# Nanobody swaps against a YdeI/OmpD-associated family protein

The target was a bacterial YdeI/OmpD-associated family protein: MPGYLRQALEERGLMDAYQARPPYQRNDYVGWIDRAKRSETKVRQLEQMLDELATGDRYMKMPYHAKTAPGGNAPPGARASGLQC

Starting nanobody, numbered sequentially along the chain: QWQLVESGGGLVQAGGSLRLSCTASGFTVSTLGMGWYRQTAGNEREWVAAITKYGVALYADSVKGRFTISRDNAKNTVYLQMNSLKPEDTAVYYCAAFRLSRDNPDEYELYWGQGTPVTVSS

Folding the sequences together gives this model.
């Protein structure tokens, strides 16, 4: 986990939402953002990850449904944030 | 009409500090990602730092630990605090706003300011 990604997740209170994702999604987000060559693309991709973790119902713009079992849910607050975006 | 105006550049000795300002008009900086770039003669503009619309800062490796990007929403201004300056930091510094691309809404395009020159003497 690059330090800037860890910091972004912690500052936005989204680390638990990130850790609740399947390993392939976690790895794909990090690799996708870290490999971006243009700075504006890296920023856009980072913002998209943060948005999708906050709503909890998207992965790379595709529908995503967390399981209701313990450890499979979005963290409290992420889905109830009422994203203003 | 969007405008970005950089200021605060100048001549400084190695090891010194400068604070660049980028004041926006025609839009609100708090709703957009913003970035700082720099350019030397004959080269492409090089990314230096960015701040996302959520306030997350990113830095090029060459400036990590020395430069800090920040935003003052009340003044509609983005800053670049440059500490421990080196001669290789000599460049024209540009502010940019990350505007959604008209051709591809999944991408940003850069809206550029006019630039402020920085010279770091040894």
């Amino acid at each position: 986990m690059p330090g800037y990604l860890r910091q972004a997740l912690e500052e936005r209170g989204l680390m638990d939402a990130y850790q609740a994702r399947p390993p392939y999604q976690r790895n794909d987000y990090v690799g996708w953002i870290d490999r971006a060559k243009r700075s504006e693309t890296k920023v856009r991709q980072l913002e998209q990850m943060l948005d999708e973790l906050a709503t909890g119902d998207r992965y790379m713009k595709m529908p995503y449904h967390a399981k209701t079992a313990p450890g499979g849910n979005a963290p409290p607050g992420a889905r109830a944030s009422g994203l203003q975006c | 009409q969007w405008q970005l105006v950089e200021s605060g550049g100048g001549l400084v000795q190695a090891g010194g500090s400068l604070r660049l300002s980028c004041t926006a008009s025609g839009f609100t900086v708090s709703t957009l990602g913003m970035g700082w770039y720099r350019q030397t003669a004959g080269n492409e503009r090089e990314w230096v730092a960015a701040i996302t619309k959520y306030g997350v800062a990113l830095y090029a490796d060459s400036v990590k630990g020395r430069f800090t990007i920040s935003r003052d929403n009340a003044k509609n201004t983005v800053y670049l605090q440059m500490n421990s300056l080196k001669p290789e930091d000599t460049a024209v510094y540009y502010c940019a706003a990350f505007r959604l691309s008209r051709d591809n809404p999944d991408e940003y395009e850069l809206y550029w300011g006019q630039g402020t020159p920085v010279t770091v003497s040894s």

All structures and binding outcomes here came from computed models rather than measurements.

## Trial 1: L110F

Binder L110, in CDR3, rested against target E40. Swapping it for phenylalanine was predicted to be very harmful. The variant could not be placed reliably on the target, perhaps because a rigid, nonpolar ring fitted poorly beside the glutamate.

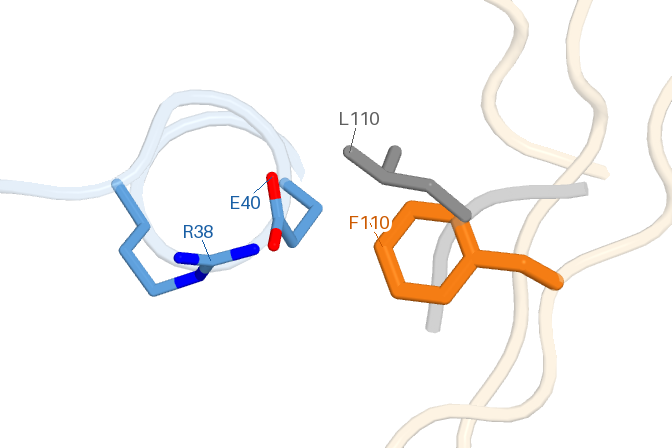
L110F beside target R38 and E40, with the old side chain gray, the new one orange and target residues blue. These views use one predicted model apiece and draw its polar contacts as dashes; the text follows the consensus of the predictions, so the two can differ.

## Trial 2: G33P, K53Q and V56I

In the starting design, G33 of CDR1 grazed target E47. In CDR2, K53 met E47 through packing and a backbone hydrogen bond, while V56 touched target A8 and L46. The swaps were predicted to be deleterious.

P33 reached target V43, Q53 kept only the backbone bond, and I56 exchanged target L46 for R12. Binder T52 lost V43 and binder L58 lost target K42, suggesting that CDR2 sat less snugly.

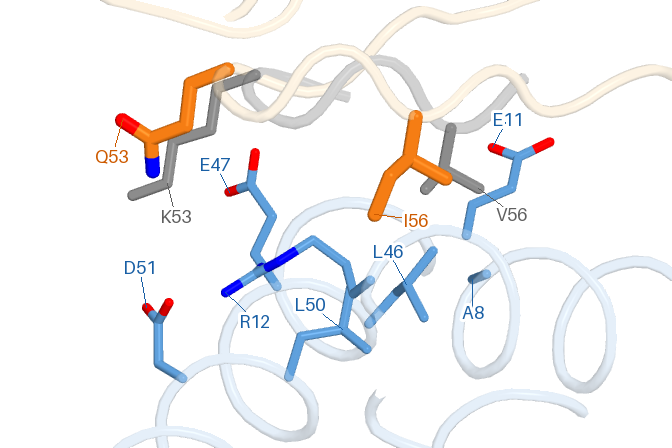
V56I and K53Q near target A8, R12, L46 and E47.

## Trial 3: V56Y and D106W

Binder V56 lay against target A8 and L46, while D106 in CDR3 made a backbone hydrogen bond to target R44 and a salt bridge with K61. Relative to the start, the pair was predicted to be harmful.

Y56 spread across target Y4, Q7, A8, E11 and L46, hydrogen-bonding to Y4's backbone. W106 merely leaned on K61. Losing the aspartate's polar contacts may have outweighed the added packing.

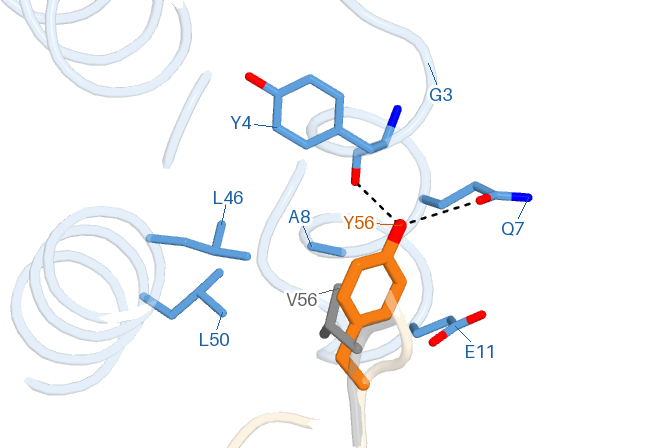
V56Y among target Y4, Q7, A8, E11 and L46.

## Trial 4: L58D and F98Y

L58 in CDR2 contacted target Y4, K42 and L46, and F98 in CDR3 covered target E40 and V43. This combination was predicted to be strongly deleterious, leaving the starting design in place.

Y98 kept the phenylalanine's contacts, but D58 retained only Y4, and binder T52 lost V43. A short, charged side chain on a largely nonpolar patch was the likelier problem.

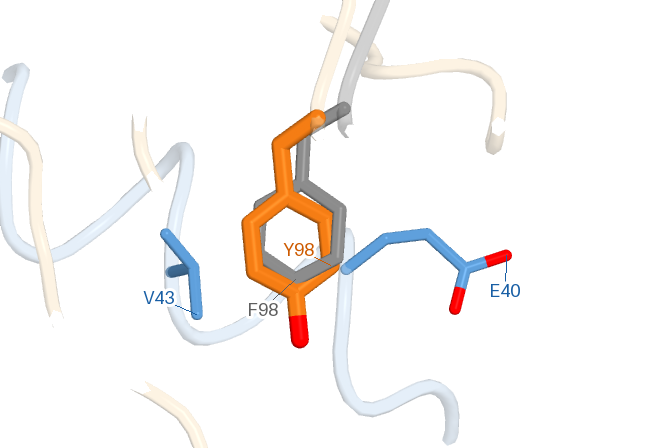
F98Y beside target E40 and V43.

## Trial 5: G33A, V56T and A57P

Binder G33 skimmed target E47, V56 touched target A8 and L46, and its CDR2 neighbor A57 had no consistent partner. Together the swaps were predicted to be beneficial, and the variant became the best design so far.

T56 kept A8 and hydrogen-bonded to target E11, P57 met target Q7, and A33 brushed target V43 and E47. Binder K53 also gained a salt bridge with target D51. The new hydroxyl and a proline-stiffened loop may both have contributed.

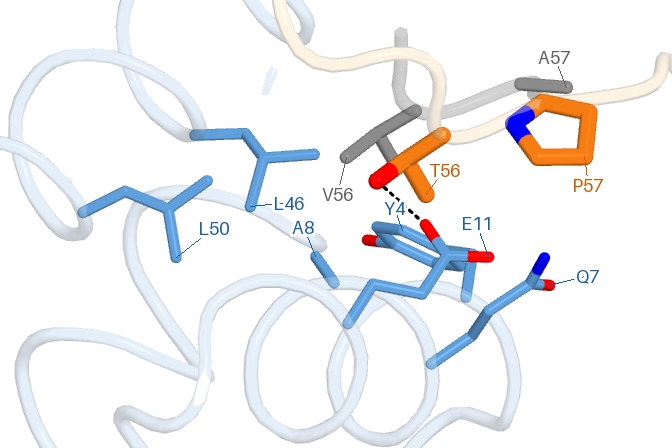
V56T and A57P near target Q7, A8 and E11.

## Trial 6: L100R and P105D

In CDR3, L100 lightly touched target R44, and P105 made a backbone hydrogen bond to it. Against the new best design so far, the swaps were predicted to be harmful.

Both replacements only grazed R44, although binder E107 gained a salt bridge with target R38. Losing the backbone bond or proline's rigidity could explain the result.

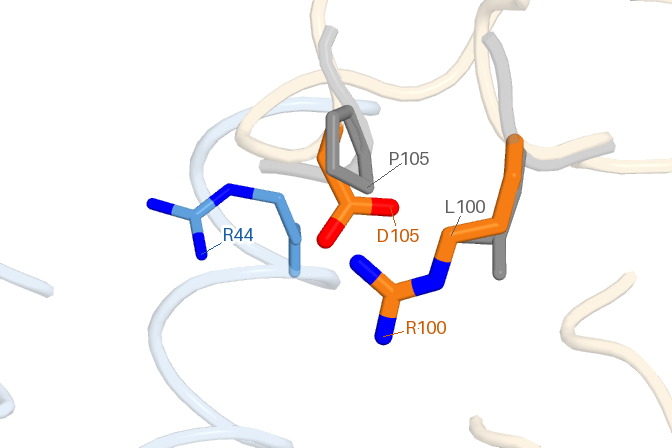
L100R and P105D around target R44.

## Trial 7: L100I and Y108W

Binder L100 brushed target R44. Y108, also in CDR3, lay across target E40, V43, R44 and E47, hydrogen-bonding to the last. The predicted effect was deleterious.

W108 preserved the packing but not the bond, and I100 had no stable contact. Binder Y54 also lost E47, and T56 lost its bond to target E11. Tyrosine's hydroxyl probably offered something that a larger ring could not replace.

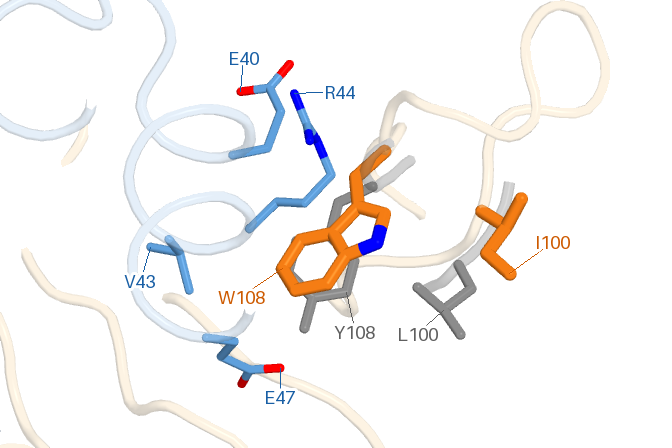
Y108W and L100I with target E40, V43, R44 and E47.

## Trial 8: T52N, K53H and L58Q

In CDR2, T52 touched target L46 and E47, and L58 touched target Y4, K42 and L46. K53 engaged target E47 and D51, though it sat near the like-charged R44. The swaps were predicted to be severely harmful.

No dependable binding pose emerged. Placing amides against nonpolar surface while removing lysine's charge may have undermined the loop's grip.

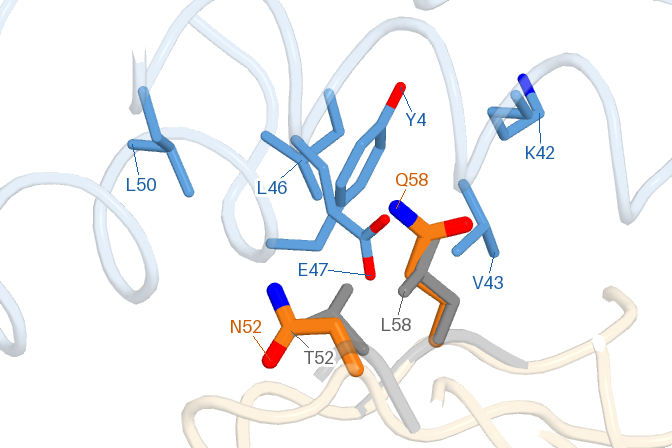
L58Q and T52N overlaid on the earlier design's pose, near target Y4, K42, L46 and E47.

## Trial 9: F98Y and L110R

Binder F98 rested on target E40 and V43, and L110 also touched E40. This pair was predicted to be helpful and was carried forward.

Y98 added a hydrogen bond to target S39, and R110 added a salt bridge with E40, both keeping the earlier packing. These polar partnerships plausibly explained the gain, though neither swap was tried alone. The result also pointed toward L58D as the liability in trial 4.

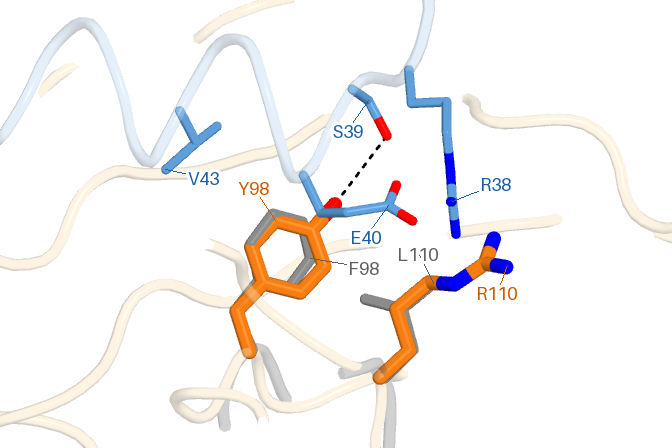
F98Y and L110R beside target R38, S39, E40 and V43.

## Trial 10: Y54G, Y98S and R110A

Y54 in CDR2 contacted target R12 and L50 and hydrogen-bonded to D51. Binder Y98 held target S39, E40 and V43, while R110 paired with E40. Shrinking all three was predicted to be highly deleterious.

The nanobody's placement became uncertain, probably because two loops lost packing and polar contacts at once.

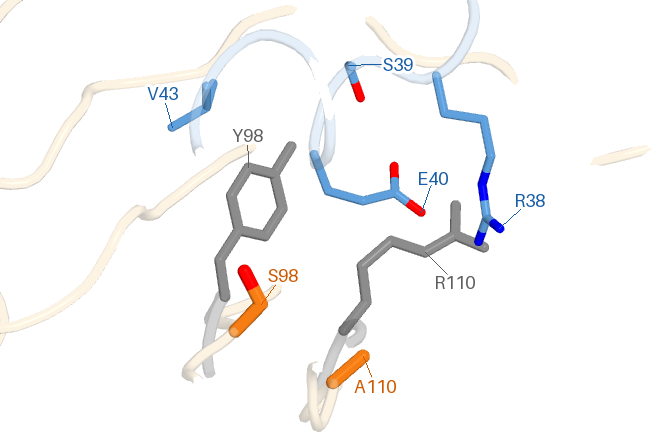
Y98S and R110A overlaid on the earlier design's pose, near target S39, E40 and V43.

## Trial 11: T52I

Binder T52 sat against target L46 and E47. Isoleucine here was predicted to be beneficial and joined the best design so far.

I52 kept both contacts and also reached target V43. Replacing a hydroxyl with hydrocarbon likely suited this nonpolar patch of helix, even though binder P57, L58 and E107 lost contacts with target Q7, V43 and T41, respectively.

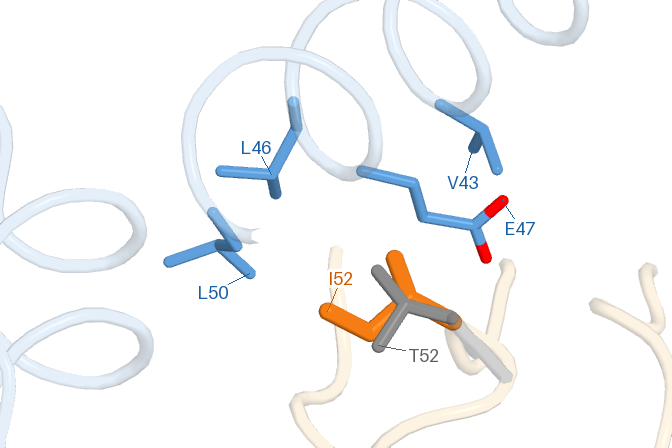
T52I against target V43, L46, E47 and L50.

## Trial 12: I52R

The binder's new I52 nestled against target V43, L46 and E47. Arginine in its place was predicted to be very harmful.

Modelling gave no trustworthy pose. Despite the nearby glutamate, the site probably could not accommodate such a long, charged side chain.

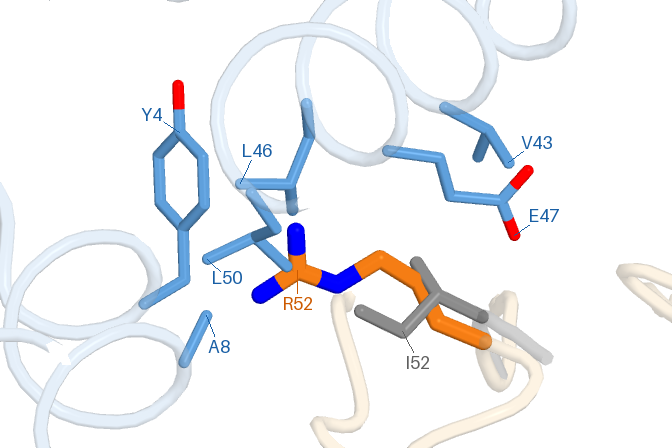
I52R overlaid on the earlier design's pose, near target V43, L46, E47 and L50.

## Trial 13: T56V and P57A

Binder T56 touched target Q7 and A8 and hydrogen-bonded to E11, while P57 skimmed target Y4 and Q7. Restoring both starting residues was predicted to be strongly deleterious.

V56 contacted A8 and E11 without the bond, and A57 had no lasting partner. Binder L58 shifted from target K42 to L46, and Y98 lost its bond to target S39. The threonine and proline together appeared to help seat the wider interface.

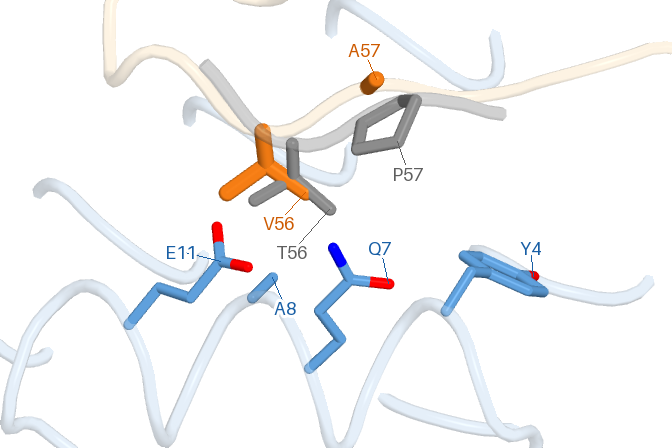
T56V and P57A near target Y4, Q7, A8 and E11.

## Trial 14: I52T and P105D

Binder I52 covered target V43, L46 and E47, while P105 now only grazed target R44. The prediction for this pair was harmful.

T52 gave up V43 and D105 made no consistent contact, although binder P57 and L58 regained target Q7 and V43. Undoing trial 11 likely accounted for at least part of the decline.

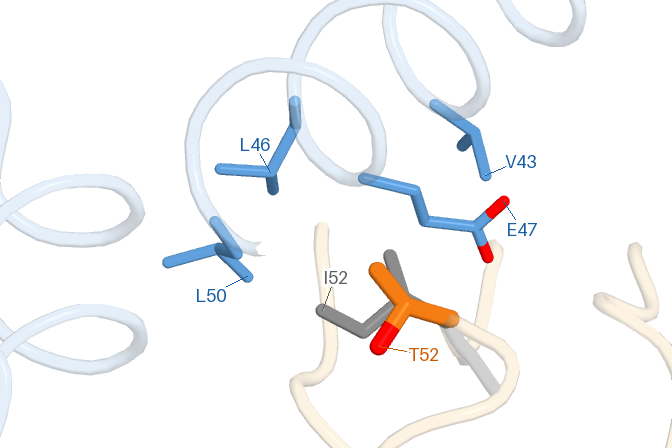
I52T beside target V43, L46, E47 and L50.

## Trial 15: T56D and P57S

Binder T56 lay on target Q7 and A8 and bonded to E11, with P57 lightly touching target Y4 and Q7. These swaps were predicted to be deleterious.

D56 formed a salt bridge with target R12 but sat close to the negative E11, and S57 found no regular partner. Binder Y54 lost target E47, and Y98 lost its bond to target S39. Charge repulsion and a looser loop may have outweighed the new bridge.

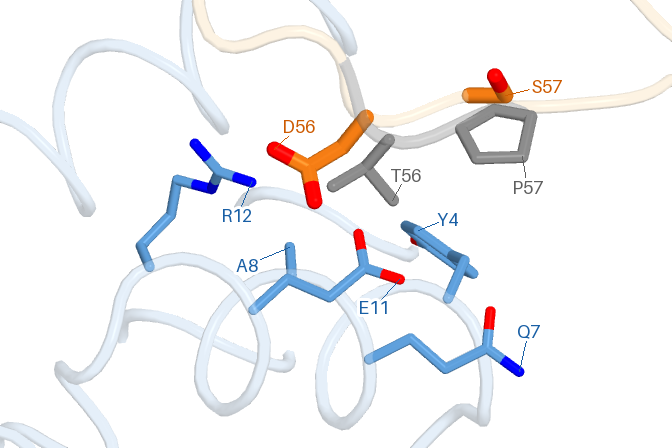
T56D and P57S near target Q7, A8, E11 and R12.

## Trial 16: Y54K and P105Q

Binder Y54 spanned target R12, E47 and L50 and hydrogen-bonded to D51, while P105 brushed target R44. The combination was predicted to be severely harmful.

Q105 gained a backbone hydrogen bond to R44, but K54 kept only R12. Binder I52 also came away from target V43 and L46, and T56 from target Q7, suggesting that the tyrosine had anchored its CDR2 neighbors.

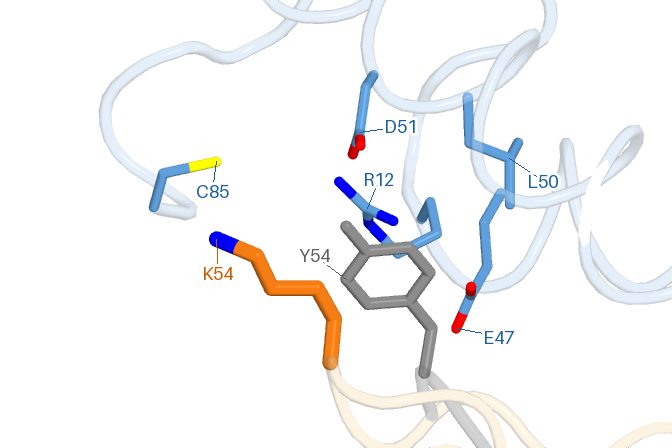
Y54K with target R12, E47, L50 and D51.

## G33A, T52I, V56T, A57P, F98Y and L110R together

The overall best design carried the swaps from trials 5, 9 and 11 and was predicted to bind far better than the start.

Its sequence was: QWQLVESGGGLVQAGGSLRLSCTASGFTVSTLAMGWYRQTAGNEREWVAAIIKYGTPLYADSVKGRFTISRDNAKNTVYLQMNSLKPEDTAVYYCAAYRLSRDNPDEYERYWGQGTPVTVSS

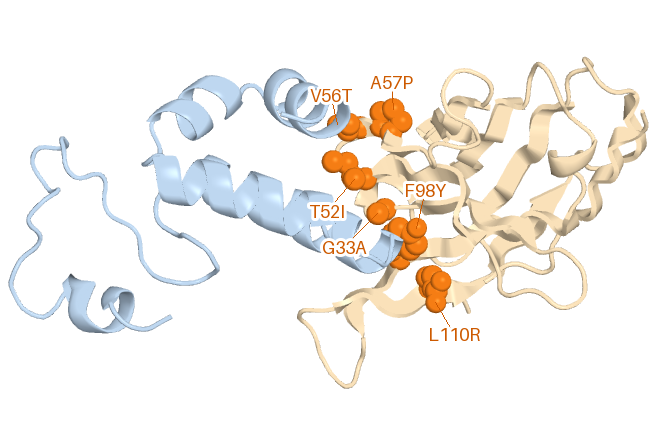
The final complex, with the target pale blue, the binder pale orange and side chains that differ from the start as orange spheres.

## What the predictions favored

In CDR2, the predictions favored a branched hydrophobic residue at 52 against target V43 and L46, and tyrosine at 54 to cover target L50 and bond to D51. They also favored threonine at 56 facing target E11, paired with proline at 57, and leucine at 58 against target Y4 and K42.

In CDR3, they favored side chains with polar partners: Y98 for target S39, D106 for target K61 and R44, Y108 for target E47, and R110 for target E40. Framework Y37 and W47 also met S39 but were never varied.

The clearest things to avoid were arginine at 52 and phenylalanine at 110, each tried alone. Combined swaps also argued against aspartate at 56, 58 or 105, and against giving up established hydrogen bonds or salt bridges for aromatic bulk.